Student: The target is a bacterial DUF1795 domain-containing protein: MTHEQHMILLKQHGQTAMGFDQDKAQHHFTLTANGGIIQVTALNPADQMTRDAIQQHLQQIAVAFGRGDFDKPLVTHGEVPPGVSAMQRHKDEITYTYEPLDRGGLVLIATSNADALQAIHDFLQYQIREHATGESPTVQK

The starting nanobody, numbered sequentially, is: EVQLVESGGGLVQTGDSLRLSCAASGSIDDFLMIAWFRQAPGKQRELVARVIGGIITNYADFAKVRFTISRDTAKQTVYLQMSSLRPEDTAVYYCAVRGLSGDYWGQGTQVTVSS

Predicted structure:
Amino acid sequence: MTHEQHMILLKQHGQTAMGFDQDKAQHHFTLTANGGIIQVTALNPADQMTRDAIQQHLQQIAVAFGRGDFDKPLVTHGEVPPGVSAMQRHKDEITYTYEPLDRGGLVLIATSNADALQAIHDFLQYQIREHATGESPTVQK
Amino acid sequence: EVQLVESGGGLVQTGDSLRLSCAASGSIDDFLMIAWFRQAPGKQRELVARVIGGIITNYADFAKVRFTISRDTAKQTVYLQMSSLRPEDTAVYYCAVRGLSGDYWGQGTQVTVSS
Repeated sequence: MTHEQHMILLKQHGQTAMGFDQDKAQHHFTLTANGGIIQVTALNPADQMTRDAIQQHLQQIAVAFGRGDFDKPLVTHGEVPPGVSAMQRHKDEITYTYEPLDRGGLVLIATSNADALQAIHDFLQYQIREHATGESPTVQK
Repeated sequence: EVQLVESGGGLVQTGDSLRLSCAASGSIDDFLMIAWFRQAPGKQRELVARVIGGIITNYADFAKVRFTISRDTAKQTVYLQMSSLRPEDTAVYYCAVRGLSGDYWGQGTQVTVSS
């Protein structure tokens, strides 16, 4: 499978799982000292439909991940992402908090557990690679 | 236990600038969220500005152009730079942080903007 073919499939599977057109949104994944950030925003500031769908998706993600439910990443990527098994084992030690932004929102991921922290970083590094978003794969300040 | 002490409030005139400071007893790089809130008499407390995960800055609509949140990690201090102040900015301004163990609030600093 070529990189371009992989990106097309990722977008198709992601649109099914997320409920919005990924070509109208921007993903940003950030590793932080206490966990990380999943951020999604609409490319067009006036696109309320995409913004609202992003916000609904991120609220659902925060609840689902908190319960150990990673079905949406599985559908999007066609595999269980790295880190998910440990994030599931440590679900009671990880918080996932939805925060709205003007053009979408984010999920703030936090833990005090070192094994959970490494798993969150592995998961976000995988997301950076799979979505080809171009962020640094290192912990940001 | 994190302690927060705000300073820099006072009485100013419409159009003036003012910088609020919030000194923290811990490392501000470790907080999940750092924020300024305000509460005018008879109003609900409202967000002014925040930094999420140390990286993402978010402002209330009234603050987007006129206010800037920043920090100085060497001084363990968070700032709110306010410009073009208006009478409706009159409020007690609170510094707040979210840590892994919970949220912490300062006692507030009064800002009064006269006509």

Tutor: All structures and outcomes here are computed predictions, not laboratory measurements.

Student: What does the first trial, Arg98→Lys in the binder's CDR3, do?

Tutor: It is predicted to strengthen binding, and this design becomes the template. Arg98 forms a salt bridge with target Glu99, whereas lysine keeps the charge but finds no steady partner. The contacts don't explain the gain, though that bridge is evidently dispensable.

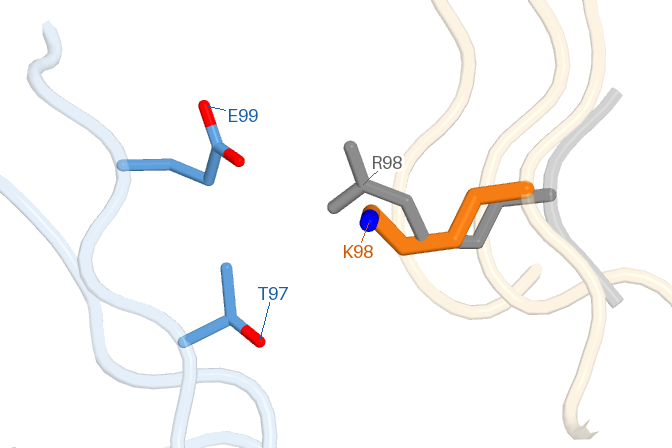
Arg98→Lys near target Thr97 and Glu99, with the old side chain gray, the new one orange and target residues blue. Only one of the repeated predictions is pictured each time, with dashes for its possible hydrogen bonds; only those that persist from model to model count as bonds in the text.

Student: What about Asp30→Gln in CDR1 with Asn58→Trp in CDR2?

Tutor: That is a poorer predicted binder, so the template stays. Either residue at 30 only grazes target Asn34. Asn58 rests against target Leu101, while tryptophan merely brushes Pro100, Leu101 and Asp102. The large ring may fit badly, but the two mutations can't be separated.

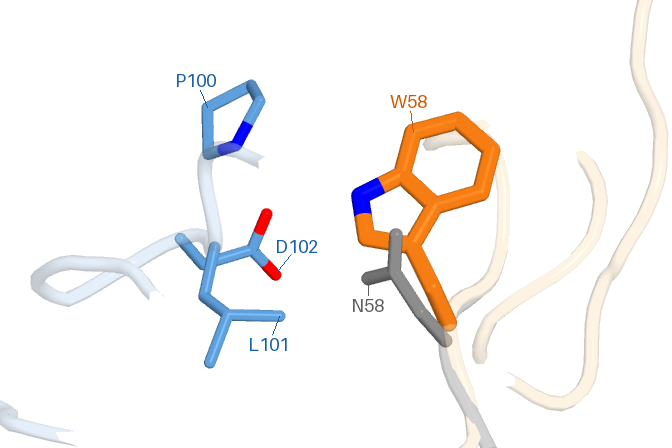
Asn58→Trp beside target Pro100, Leu101 and Asp102.

Student: And Asp29→Asn with Asn58→Val?

Tutor: Predicted binding weakens sharply, and neither is kept. Position 29 stays at the fringe of target Asn34, and valine has less contact with target Leu101 than asparagine does. Binder Ile52 gains packing on target Glu99, but binder Arg50 loses its hydrogen bond to the target's Pro100 backbone. Either the lost charge or the branched valine could be responsible.

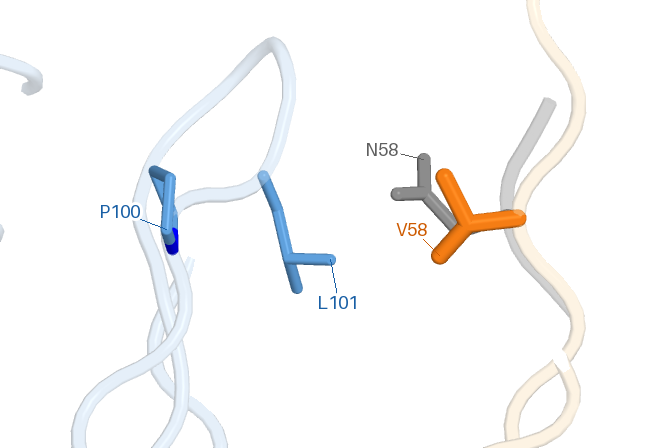
Asn58→Val beside target Pro100 and Leu101.

Student: How does Gly53→Ala with Asn58→Ala fare?

Tutor: It is a better predicted binder and becomes the template. Like glycine, Ala53 lightly touches target Thr32, Ile37 and Leu108. Ala58 only skims target Leu101, and binder Ile52 again picks up target Glu99. Alanine may stiffen the loop at 53 or leave more room at 58, but neither can be credited alone.

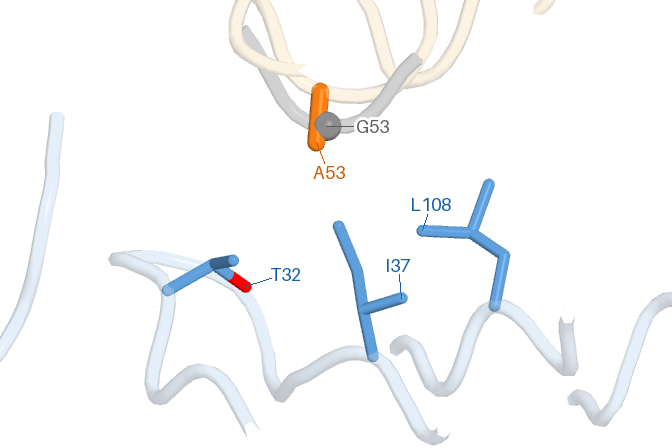
Gly53→Ala near target Thr32, Ile37 and Leu108.

Student: What comes of Ile28→Leu with Met33→Ile in CDR1?

Tutor: Predicted binding is about the same, so the template stands. Neither residue at 28 holds a contact. Ile33 keeps methionine's packing on target Glu99 and adds Leu108, while binder Leu100 reaches target Ala110. Extra contacts need not make a better design.

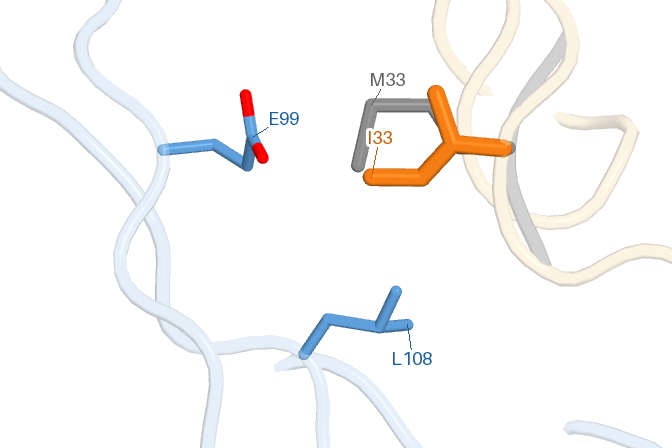
Met33→Ile against target Glu99 and Leu108.

Student: Suppose Met33→Ile is paired with Ser101→Ala?

Tutor: The result is a comparable predicted binder, and it is not adopted. Ile33 again adds target Leu108 to Glu99, while binder position 101 has no steady contact either way. Both hydrophobic side chains seem to suit position 33.

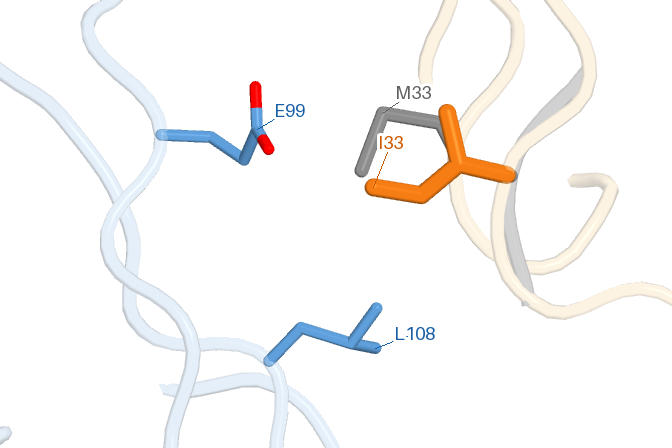
Met33→Ile with target Glu99 and Leu108 alongside.

Student: What happens with Leu32→Phe and Ile52→Val?

Tutor: They make a far poorer predicted binder and are dropped. In the template, Leu32 lies against target Asn34 and Ala110, and Ile52 against target Glu99, Leu106 and Leu108. The variant cannot be placed reliably on the target, so its contacts are unknown. Phenylalanine might crowd its site, or valine might leave a gap.

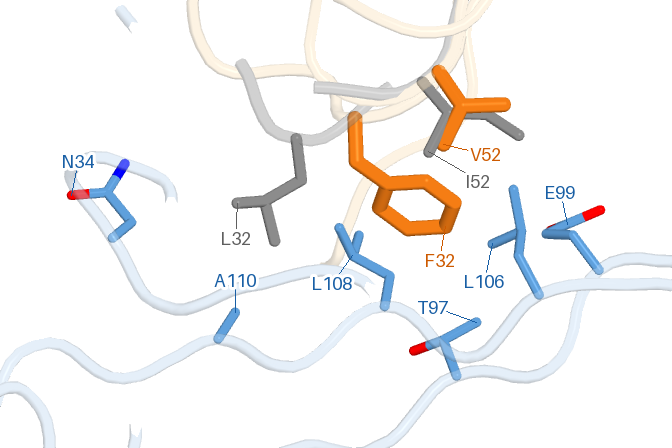
Ile52→Val and Leu32→Phe with target Asn34, Thr97, Glu99, Leu106, Leu108 and Ala110.

Student: And Ala53→Arg with Ile55→Thr in CDR2?

Tutor: This pair is predicted to weaken binding greatly, and the template is unchanged. Arg53 goes beyond alanine's light touch, hydrogen bonding to target Asn34 and packing on Ile37 and Leu108. However, the smaller, polar Thr55 loses isoleucine's contacts with target Gln140 and Lys141.

Elsewhere, binder Arg50 gains packing on target Glu99, binder Asp61 leaves the like-charged target Asp102, and binder Leu100 loses target Thr111. Such scattered changes suggest the nanobody shifts, perhaps to accommodate arginine, although the loss at 55 could matter as much.

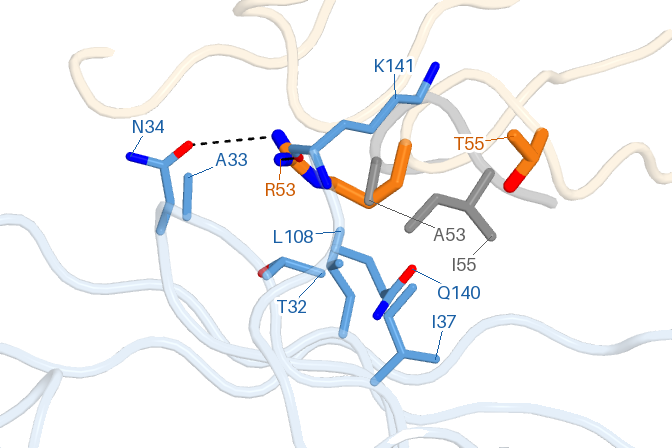
Ala53→Arg and Ile55→Thr near target Thr32, Asn34, Ile37, Leu108, Gln140 and Lys141.

Student: What about exchanging isomers, Leu32→Ile and Ile56→Leu?

Tutor: Predicted binding is much weaker, so both are discarded. Ile32 retains target Ala110 but loses Asn34, and Leu56 retains target Ile37 but loses Leu106. Size and hydrophobicity are preserved, which suggests that where the side chain branches matters in at least one position.

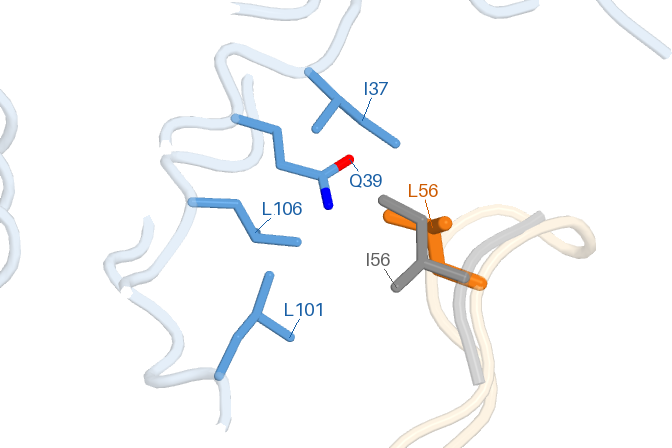
Ile56→Leu near target Ile37, Gln39, Leu101 and Leu106.

Student: How do Ala58→Thr and Ser101→Ala compare with the template?

Tutor: They leave predicted binding essentially level and are not carried forward. Thr58 grazes target Leu101 as alanine does, and binder position 101 still has no partner. Binder Met33 gains target Thr97 and Leu108, while binder Arg50 loses its bond to target Pro100. Since threonine is branched too, neither branching at 58 nor losing that bond readily explains the earlier result with Val58.

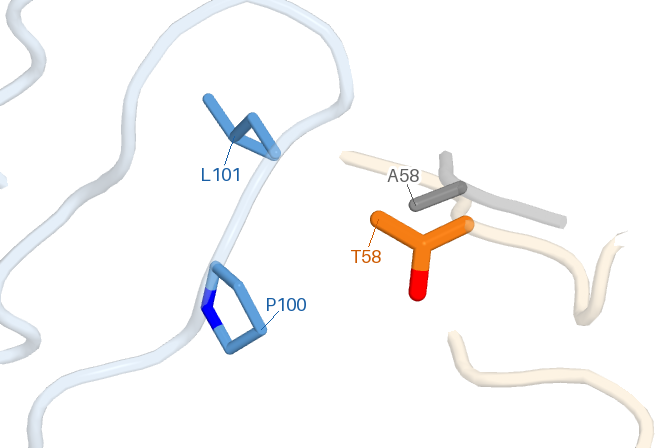
Ala58→Thr beside target Pro100 and Leu101.

Student: What does Met33→Ile do with Gly99→Thr in CDR3?

Tutor: Together they are predicted to strengthen binding, giving a new template. Ile33 adds target Leu108 as before, and binder Leu100 gains packing on target Ala110 and Ser112. Thr99, like glycine, has no steady target contact. Ile33 brought no gain in its other pairings, so threonine may help by restraining the loop next to Leu100, but it is not tested alone.

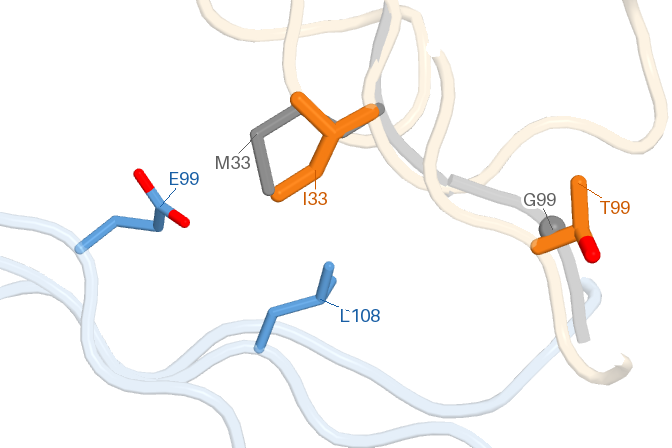
Met33→Ile and Gly99→Thr, with target Glu99 and Leu108.

Student: And Asp30→Leu with Arg50→Val?

Tutor: That is a much poorer predicted binder, and it is set aside. Leu30 gives up only a faint touch on target Asn34. Val50 loses both the salt bridge to target Glu99 and the hydrogen bond to the Pro100 backbone, which a short nonpolar side chain cannot make. That is the likelier cause, though an acidic CDR1 residue is lost as well.

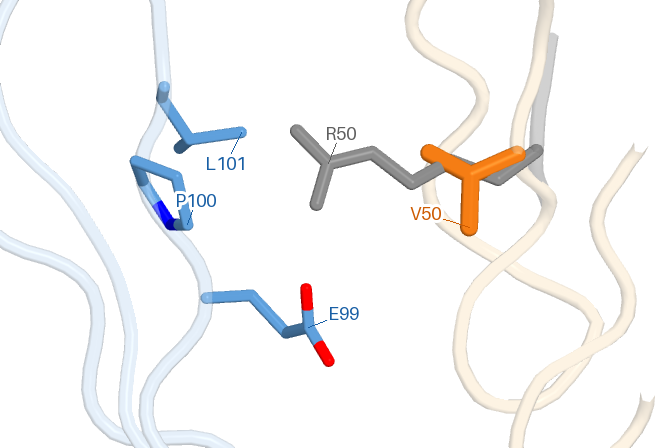
Arg50→Val near target Glu99, Pro100 and Leu101.

Student: What about Leu32→Val alone?

Tutor: It weakens predicted binding substantially, so leucine stays. Valine loses target Asn34 and Ala110 and settles against Leu108 instead. This isolates position 32 as sensitive. The designs carrying isoleucine or phenylalanine there also fare badly, suggesting the site suits leucine's particular reach and shape.

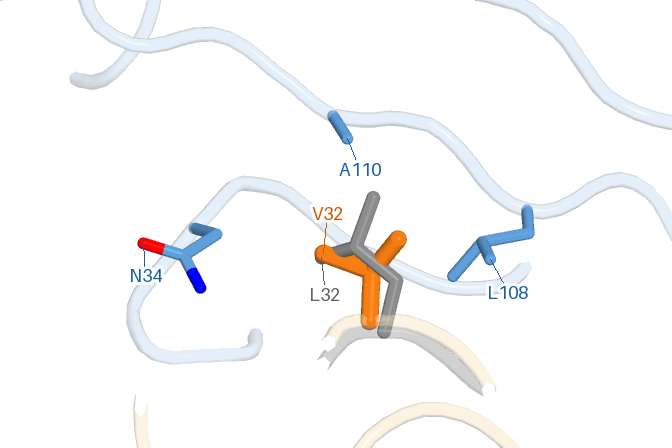
Leu32→Val near target Asn34, Leu108 and Ala110.

Student: What is the outcome of Ile28→Leu with Ile56→Val?

Tutor: Predicted binding hardly changes, and the template remains. Position 28 still has no steady contact. The shorter Val56 lets go of target Ile37 but keeps Leu106, the reverse of Leu56, so Leu106 may be the more useful partner.

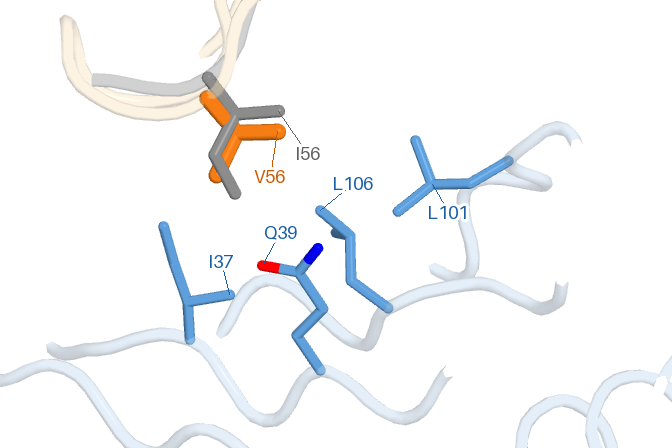
Ile56→Val near target Ile37, Gln39, Leu101 and Leu106.

Student: And Ile28→Leu with Thr57→Ile?

Tutor: It is neither a better nor a poorer predicted binder, so it is not kept. Neither position engages the target steadily before or after, so the added hydrophobic surface at 57 apparently has nothing to meet.

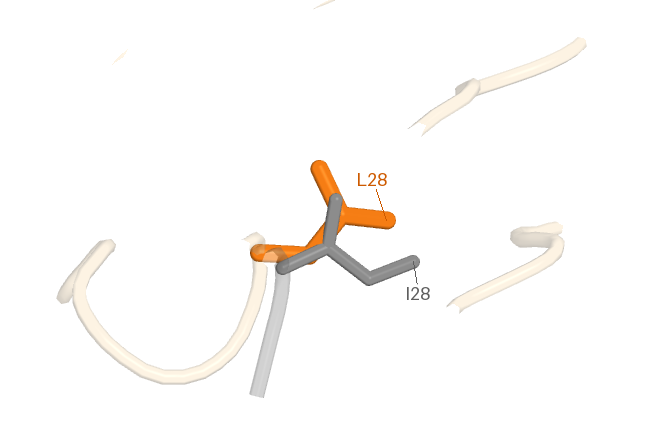
Ile28→Leu, with no target residue close enough to draw.

Student: What does Ile56→Val do by itself?

Tutor: Predicted binding again stays about level, and the template keeps isoleucine. Valine holds target Leu106 without Ile37, supporting the idea that this position can spare the Ile37 contact.

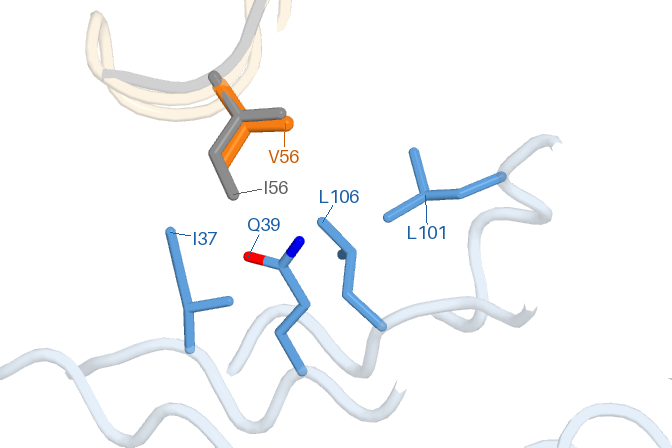
Ile56→Val alone, near target Ile37, Gln39, Leu101 and Leu106.

Student: Which design is best overall?

Tutor: The one carrying Arg98→Lys, Gly53→Ala, Asn58→Ala, Met33→Ile and Gly99→Thr. It is a far better predicted binder than the start, with a confidently modelled interface in which Lys98 now packs on target Thr97.

Its sequence is: EVQLVESGGGLVQTGDSLRLSCAASGSIDDFLIIAWFRQAPGKQRELVARVIAGIITAYADFAKVRFTISRDTAKQTVYLQMSSLRPEDTAVYYCAVKTLSGDYWGQGTQVTVSS

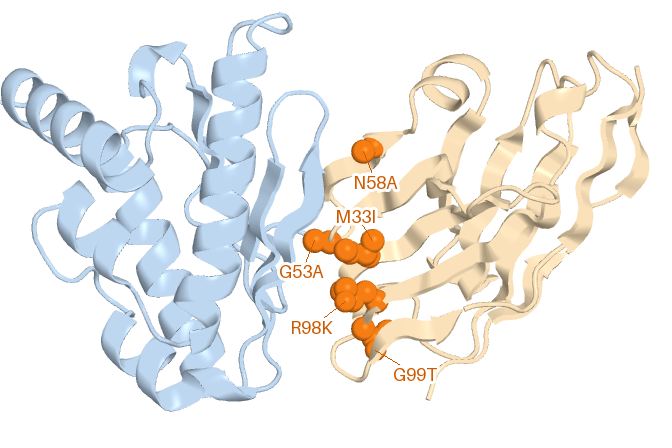
The final complex, with the target pale blue, the binder pale orange and side chains that differ from the start as orange spheres.

Student: So what does this target want from a binder?

Tutor: The predictions favor well-shaped aliphatic side chains against its strands and neighboring loops. The clearest case is binder Leu32, against target Asn34 and Ala110. Binder Ile52 covers target Leu106 and Leu108, isoleucine or valine at 56 meets Leu106, and isoleucine or methionine at 33 meets Glu99. At the edges, binder Ile55 rests on target Gln140, and binder Leu100 on target Ala110, Thr111 and Ser112.

For charged contacts, the favored design keeps binder Arg50 paired with target Glu99, and binder Lys64 with target Asp102, though Lys64 is never varied. Lysine is preferred to arginine at 98. Small residues at 53 and 58 and threonine at 99 are favored too, on evidence from paired mutations.

The predictions argue most directly against replacing Leu32. Less certainly, they disfavor removing Arg50, shrinking Ile52 or Ile55, and putting leucine at 56 or bulky side chains at 53 and 58.